# Nanobody designs against a Braconidae acylphosphatase

The starting design is a 112-residue nanobody (VHH), modelled against a face of strands and loops on an acylphosphatase from Braconidae wasps. Every structure and binding effect described here is computed, and none is measured.

Target sequence: MQNNIGLDFEVFGRVQGVFFRKYTQKKAEELFIKGWCMNTKEGSVVGRLEGDKQKIEEMKEWLRVTGSPQSSIVDVKFKNEQIIDKINYPNFAIKK

Starting nanobody, numbered sequentially along the chain: EVQLVESGGGLVQAGGSLRLSCVASGIYEGQTATAWYRQPPGNERDWVATIIGERIILADSVKGRFTVSRDNAKNTLYLQMNSLEPEDTATYYCWDFINFIWGQGTLVTVSS

In silico complex, binder last:
């Protein structure tokens, strides 16, 4: 049986101006993950992921070690990770 | 430093209303991505509502009873809770997605 997982994330490093949010959206869509991401003024990318447990683990690894081709990831924080009753987003959106 | 401070909690009878506030202070660009969570006594923290830009998403358990609004001039997010039930008893927290921080919480007790 599949359990849906939700969590919040923040990615640090050279992650703005390198299409990071667009590649994050594409990866999330590939893994059927819903949520959103956005740039912060401090130079990081924050967002929310909701999806299947196994796909969420794949996404966490991608955010930790891969990112967009031109990015350089220094650190990733994950917070508020919980089993959720339902997916609360219709897609994975880039917020401005 | 950004801090979140919730207020407005208290004791209310079932069927009553309360309005909670979440005030952001310090160097801040506004509460563009914020959520309300609640933690019932002895239980896990449950999601209640999220506001991202102008989009508001409510948990099914509170739809029709709770509403969310924001006053950007005061850096304040509000949770209006109507038709309160004993099951709404919890400590209510706000979470800021941008600064990755929690507030300290405000206790709401709904008596039957």
């Amino acid at each position: 049986m599949q359990n849906n997982i939700g969590l919040d994330f923040e990615v640090f490093g050279r992650v703005q101006g390198v299409f990071f949010r667009k590649y994050t959206q594409k990866k999330a869509e590939e893994l059927f993950i819903k949520g959103w991401c956005m740039n912060t003024k401090e130079g990081s990318v924050v967002g929310r992921l909701e999806g299947d447990k196994q796909k969420i683990e794949e996404m966490k690894e991608w955010l930790r070690v891969t990112g967009s081709p031109q990015s350089s990831i220094v650190d990733v924080k994950f917070k508020n990770e919980q089993i959720i009753d339902k997916i609360n987003y219709p897609n994975f959106a880039i917020k401005k | 430093e950004v801090q979140l401070v919730e207020s407005g909690g208290g004791l209310v009878q079932a069927g009553g209303s309360l309005r909670l506030s979440c005030v952001a202070s310090g160097i801040y660009e506004g509460q563009t991505a914020t959520a309300w969570y609640r933690q019932p006594p002895g239980n896990e923290r449950d999601w209640v509502a999220t506001i991202i830009g102008e989009r508001i998403i409510l948990a099914d358990s509170v739809k029709g009873r709770f509403t969310v609004s924001r006053d950007n001039a005061k850096n304040t997010l509000y949770l209006q809770m109507n038709s309160l039930e004993p099951e709404d008893t919890a400590t209510y927290y706000c979470w800021d997605f941008i600064n990755f921080i929690w507030g300290q919480g405000t206790l709401v007790t709904v008596s039957s």

In CDR3, the binder's Trp95 hydrogen-bonds to target Asp8 and rests against Lys79. Binder Phe97 lies on target Asp8 and Trp36, Ile98 on Met38, and Phe100 across Asp8, Phe9, Glu10, Lys77 and Lys79. In CDR2, Ile52 meets target Trp36, Tyr89 and Lys95, while Arg55 meets Pro90 and Ile57 meets Tyr89. CDR1 reaches target Lys41 through Glu29. The framework also takes part, including a salt bridge from Asp60 to target Lys86.

Each candidate is built on, and compared with, the best design so far, called the parent. All edits are to the binder.

1. The edit I52V is predicted to underperform the parent by a wide margin. In the parent, CDR2 Ile52 fits among target Trp36, Tyr89 and Lys95. Valine keeps the branched, hydrophobic character with one carbon fewer, yet the candidate has no reliable pose. The contacts do not explain so large an effect, and the parent stays.

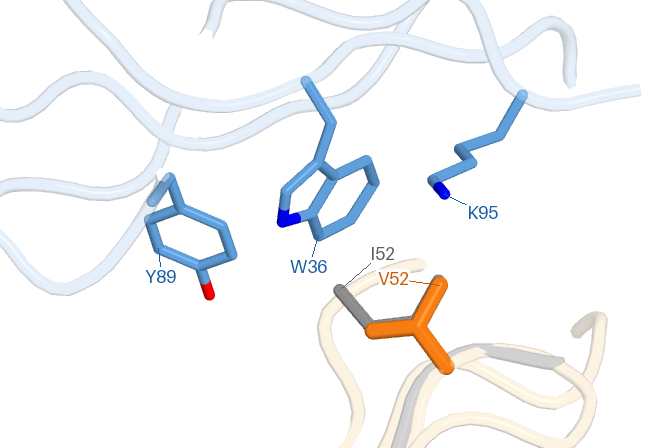
I52V overlaid on the parent's pose near target Trp36, Tyr89 and Lys95, with the old side chain gray, the new one orange and the target's residues blue. The close-ups each come from a single predicted structure, whose polar contacts are dashed; the discussion ignores those that don't recur across predictions.

2. With E29L+F100W, the binder is predicted to hold the target far less firmly. CDR1 loses an acid next to target Lys41, and CDR3 gains a larger ring where Phe100 lies across the strands around target Phe9 and Lys79. No dependable pose emerges. Either the lost charge or the added bulk could be responsible, and both edits are dropped.

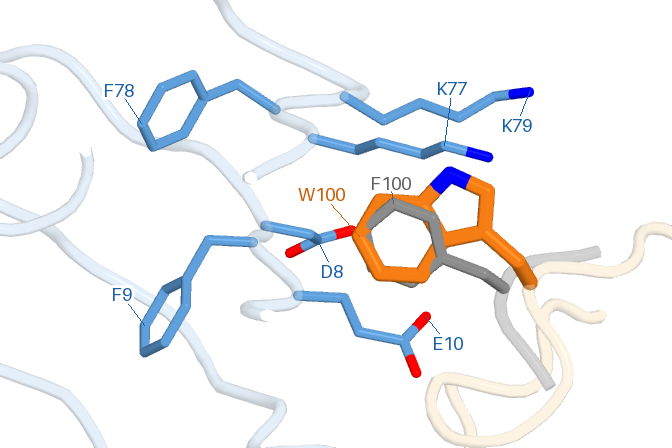
F100W beside target Asp8, Phe9, Glu10, Lys77, Phe78 and Lys79.

3. F97R comes out as strongly destabilizing for predicted binding. The ring of binder Phe97 covers target Asp8 and Trp36. Arginine could in principle pair with the aspartate, but the model finds no convincing placement for the binder. A flexible, charged chain seems a poor substitute for a ring here, so the edit is discarded.

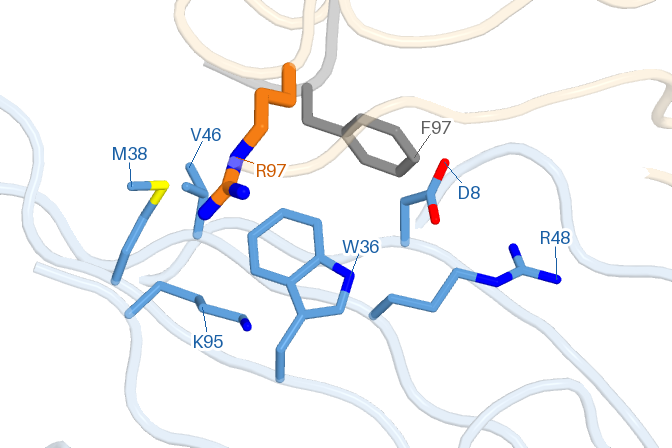
F97R overlaid on the parent's pose near target Asp8, Trp36 and Arg48.

4. The pair I52K+R55D ranks far below the parent in predicted binding. Lysine replaces the hydrophobic CDR2 residue beside target Trp36 and Lys95, and aspartate shortens and reverses the charge of the side chain on target Pro90. The pose becomes uncertain. Burying a positive charge near Lys95 is a plausible cost, though the edits are not separated. Neither is kept.

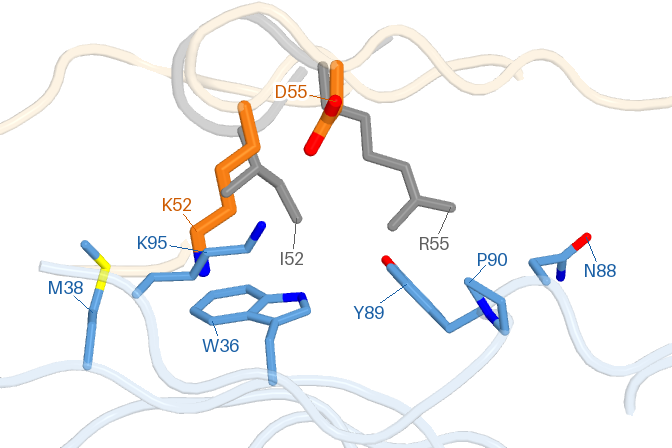
I52K+R55D overlaid on the parent's pose near target Trp36, Tyr89, Pro90 and Lys95.

5. With I52V+I57V+N99H, the binder is expected to grip the target more firmly. Val52 keeps target Trp36 and Lys95 but leaves Tyr89, and Val57 shifts from Tyr89 to Asn88. In CDR3, His99 grazes target Glu42 where asparagine had no steady partner, and Ile98 gains target Thr40. Since I52V alone fares badly, its effect evidently depends on the accompanying edits, perhaps through a small reseating of the loops. No single edit can take the credit, and all three enter the new parent.

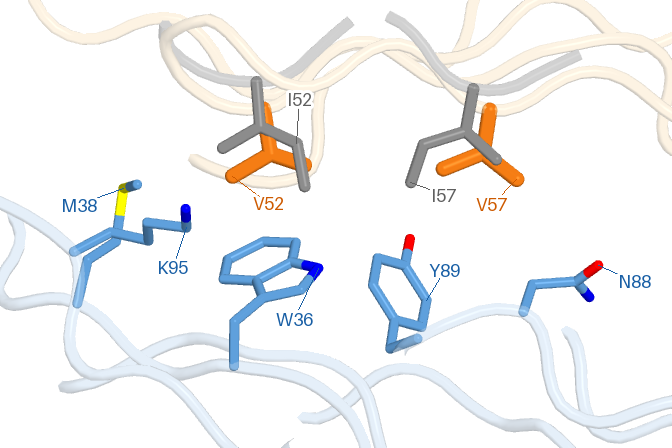
I52V and I57V beside target Trp36, Asn88, Tyr89 and Lys95.

6. G53E is computed to stabilize binding. Gly53 in CDR2 has no lasting contact, whereas glutamate reaches target Lys95 and lies against it. The added surface probably helps, and an acid suits a stretch carrying both Lys95 and Lys96, although no salt bridge is modelled. This candidate becomes the parent.

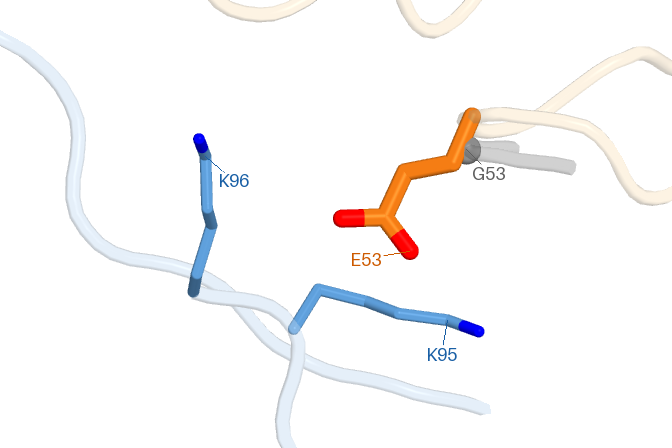
G53E beside target Lys95 and Lys96.

7. R55Q+F97Y is predicted to outperform the parent. Binder Arg55, by now hydrogen-bonded to the backbone of target Asn88, gives way to a glutamine that bonds to target Lys95. Tyr97 preserves the ring on target Asp8 and Trp36. Elsewhere, binder Glu53 gains target Met38 and Val57 settles on Tyr89. Replacing a positive charge with a hydrogen-bond acceptor near Lys95 may help, but the tyrosine could also contribute. Both edits are carried forward.

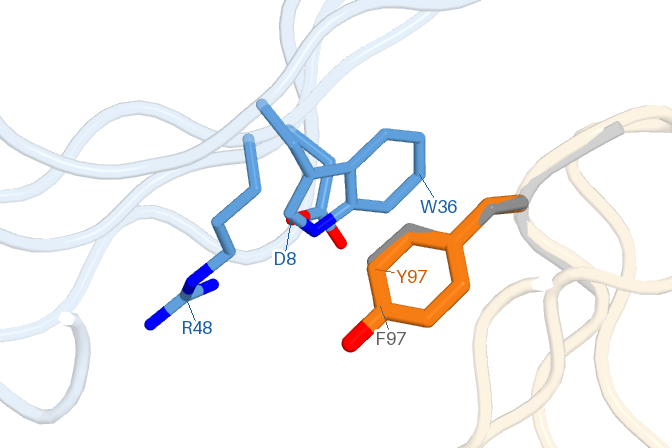
F97Y beside target Asp8, Trp36 and Arg48.

8. With W95S+Y97I, the modelled hold on the target is much weaker. Binder Trp95 hydrogen-bonds to target Asp8 and covers Lys79 and Asn80, while Tyr97 covers Asp8 and Trp36. Without these CDR3 rings, no trustworthy pose remains. Serine and isoleucine probably leave too much of the surface unfilled, and the parent stands.

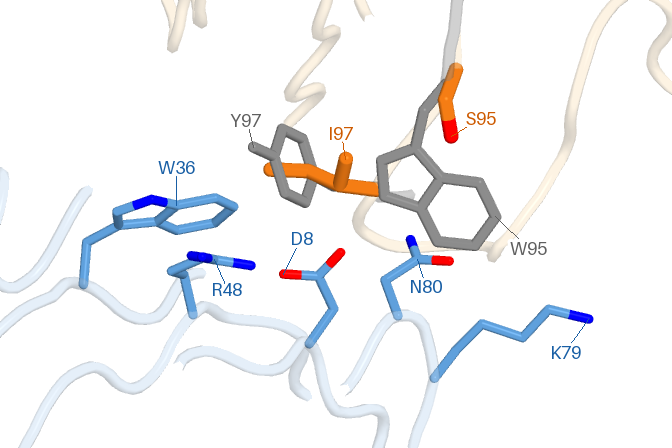
W95S+Y97I overlaid on the parent's pose near target Asp8, Trp36, Lys79 and Asn80.

9. E53W+I98R is heavily destabilizing for computed binding. Binder Glu53 sits against target Met38 and Lys96, but tryptophan only brushes these and Lys95. Arg98 keeps target Met38 and trades Thr40 for a hydrogen bond to the Asn39 backbone, while binder Gln31 loses its own bond to that backbone. Binder Ala33 picks up Met38. The new contacts apparently fail to repay the lost ones, and neither edit is retained.

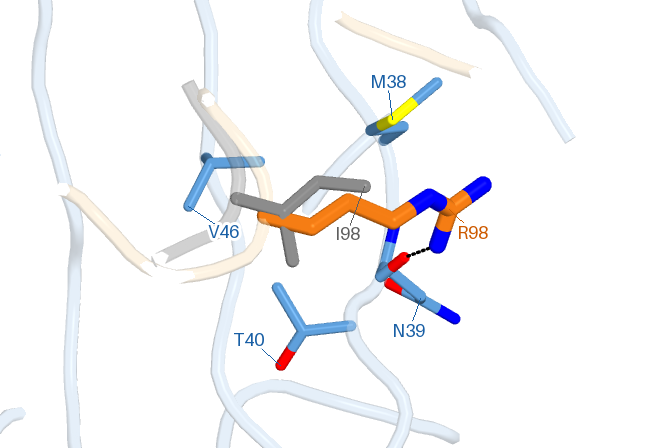
I98R beside target Met38, Asn39, Thr40 and Val46.

10. F100Q roughly matches the parent in predicted binding. Of the broad strand patch under binder Phe100, glutamine touches only target Glu10. Binder Gln55 gains target Tyr89, and Glu53 loses Met38. The ring thus seems less important than its footprint suggests, perhaps because a neutral polar group is comfortable among these charged side chains. With no clear gain, Phe100 stays.

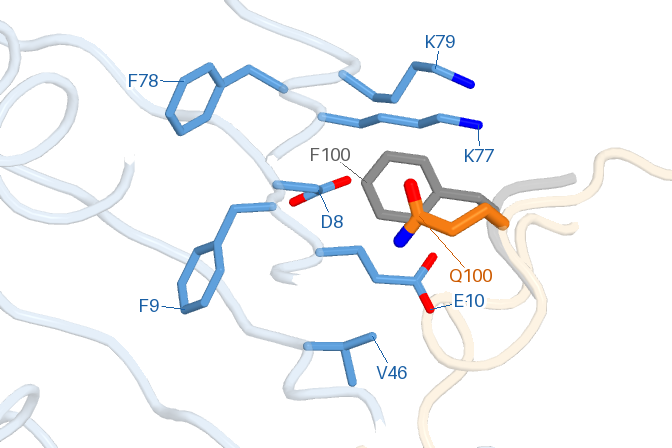
F100Q beside target Asp8, Phe9, Glu10, Lys77 and Lys79.

11. With F100D, the binder is predicted to hold on far more weakly. Aspartate forms a salt bridge with target Lys79 but gives up the rest of the patch. Binder Trp95 loses its hydrogen bond to target Asp8 and its contact with Asn80, although Gln55 gains Tyr89. Because glutamine is tolerated, the likely problem is a negative charge near target Asp8 and Glu10, more than the missing ring. The edit is dropped.

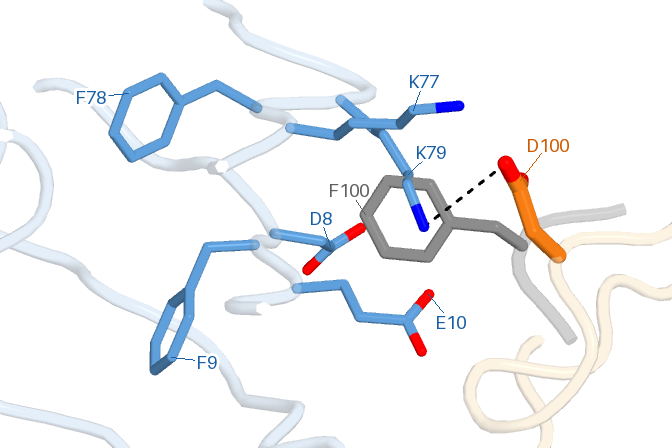
F100D beside target Asp8, Glu10, Lys77 and Lys79.

12. E29D is about neutral for predicted binding. The shorter CDR1 acid still leans on target Lys41 and remains close to the like-charged Glu42. The backbone hydrogen bond from this position to Lys41 disappears, as does the contact between binder Glu53 and target Met38. Neither loss appears to matter much, and the parent is unchanged.

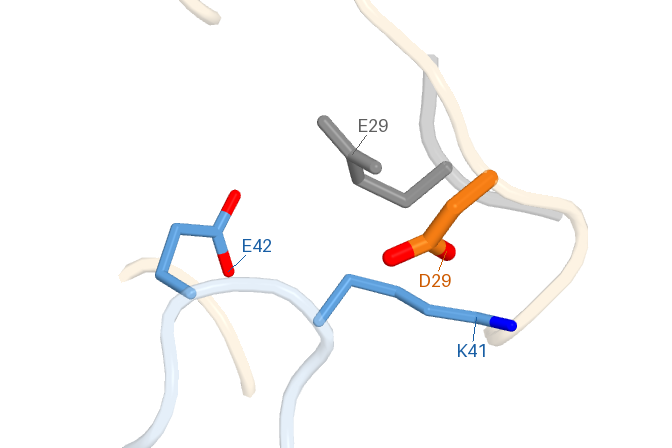
E29D beside target Lys41 and Glu42.

13. W95Y+Y97F falls far short of the parent in the predictions. Both CDR3 positions stay aromatic, yet the binder has no well-defined pose. Phe97 sits on target Asp8 and Trp36 in earlier parents, so suspicion falls on W95Y, although it is not tested alone. Tyrosine may be unable to reproduce the indole's hydrogen bond to target Asp8 while also covering Lys79 and Asn80. Both edits are set aside.

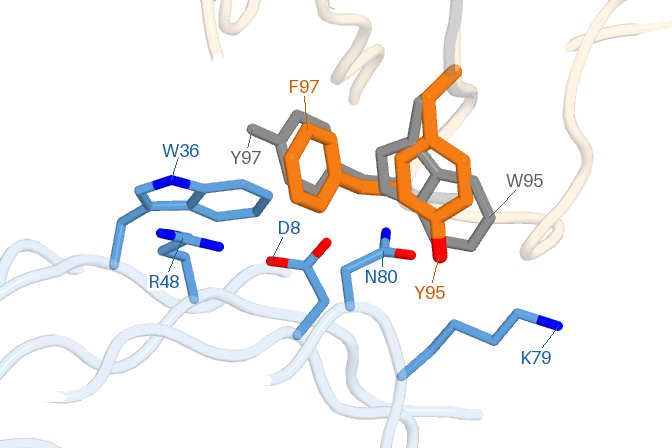
W95Y+Y97F overlaid on the parent's pose near target Asp8, Trp36, Lys79 and Asn80.

14. With Q31L, the binder is expected to hold the target about as firmly as before. Gln31 in CDR1 hydrogen-bonds to the backbone of target Asn39 and Lys41, whereas leucine has no consistent partner. Such bonds may be worth little at the edge of an interface, where water can replace them. The parent keeps Gln31.

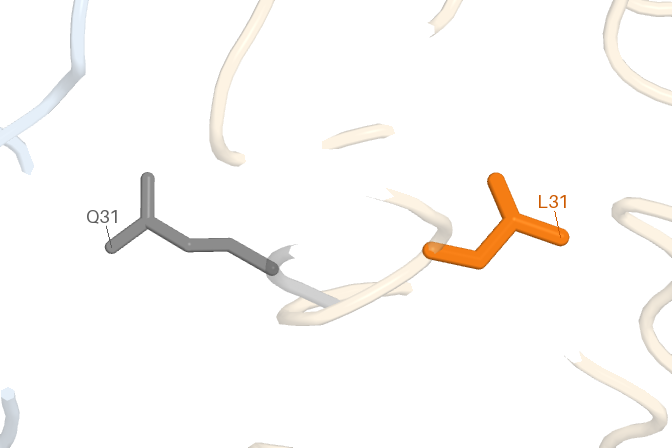
Q31L, with the parent binder overlaid on the new pose and no target residue close enough to be drawn.

15. Y97V is modelled as destabilizing for binding. Valine still touches target Asp8 and Trp36, but other contacts shift. Binder Gln31 loses its bond to target Asn39, Glu53 loses Met38 and Trp95 loses Asn80, while framework Tyr37 gains Asn80 and Gln55 gains Tyr89. This single edit suggests that a small hydrophobic group can preserve a pose but fills the site less well than a ring. Tyr97 stays.

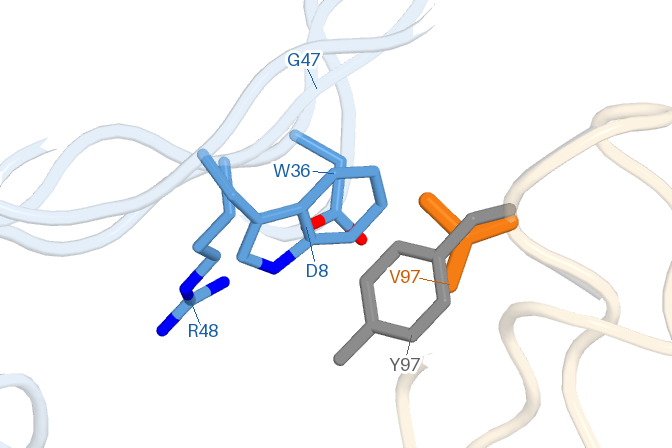
Y97V beside target Asp8, Trp36, Gly47 and Arg48.

16. V57N+Y97N is predicted to underperform the parent greatly. Small polar amides replace the CDR2 valine on target Tyr89 and the CDR3 ring on target Asp8 and Trp36, and no credible pose results. The outcome fits a need for nonpolar surface against these target aromatics, without showing which edit costs more. Neither is kept.

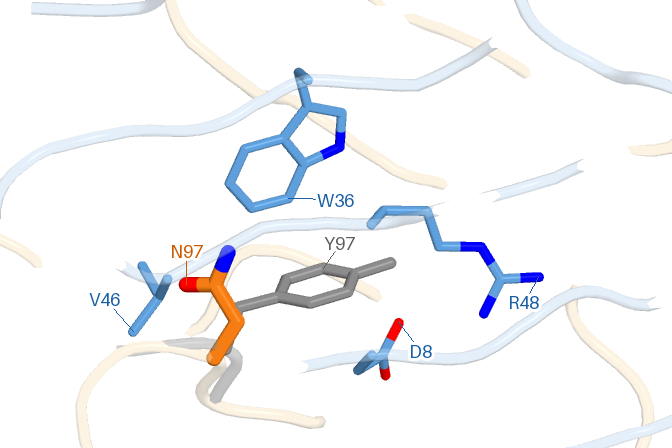
Y97N overlaid on the parent's pose near target Asp8, Trp36, Val46 and Arg48.

The best design overall is candidate 7, which carries I52V+G53E+R55Q+I57V+F97Y+N99H. It is predicted to bind far better than the starting design, and its interface is modelled with confidence.

Final sequence: EVQLVESGGGLVQAGGSLRLSCVASGIYEGQTATAWYRQPPGNERDWVATIVEEQIVLADSVKGRFTVSRDNAKNTLYLQMNSLEPEDTATYYCWDYIHFIWGQGTLVTVSS

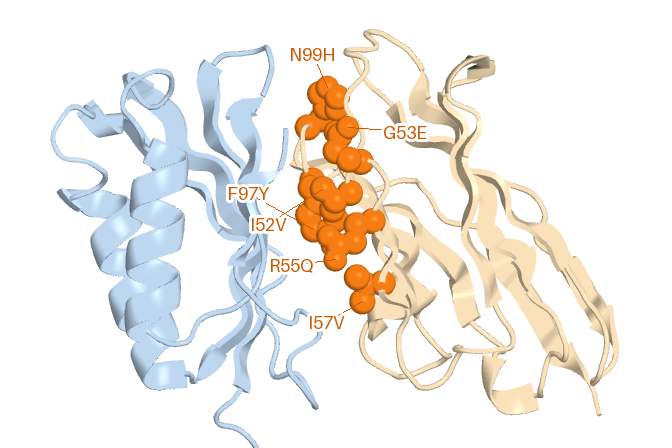
The final complex, with the target pale blue, the binder pale orange and the side chains that differ from the start shown as orange spheres.

The predictions favor an aromatic CDR3 over the target's strands. Binder position 97 does best with tyrosine or phenylalanine against target Asp8 and Trp36. Tryptophan at 95, bonded to Asp8, also looks worth preserving, though it is only ever changed alongside 97. The best design keeps hydrophobic Ile98 on target Met38 and Thr40, and position 100 accepts either phenylalanine or neutral glutamine.

In CDR2, the predictions favor compact hydrophobic residues at 52 and 57, facing target Trp36 and Tyr89, with Val52 succeeding only in combination. Near target Lys95 and Lys96 they favor glutamate at 53 and, less certainly, glutamine at 55. CDR1 is more forgiving, tolerating aspartate at 29 and leucine at 31. The framework contacts with target Asn80, Gln82, Lys86 and Asn88 persist but are untested.

The predictions count against arginine or valine at binder position 97, and against aspartate at 100, where a salt bridge does not offset the other losses. Combinations that put a positive charge at 52 or 98, or a bulky ring at 53, also fare poorly, although the blame within each is uncertain.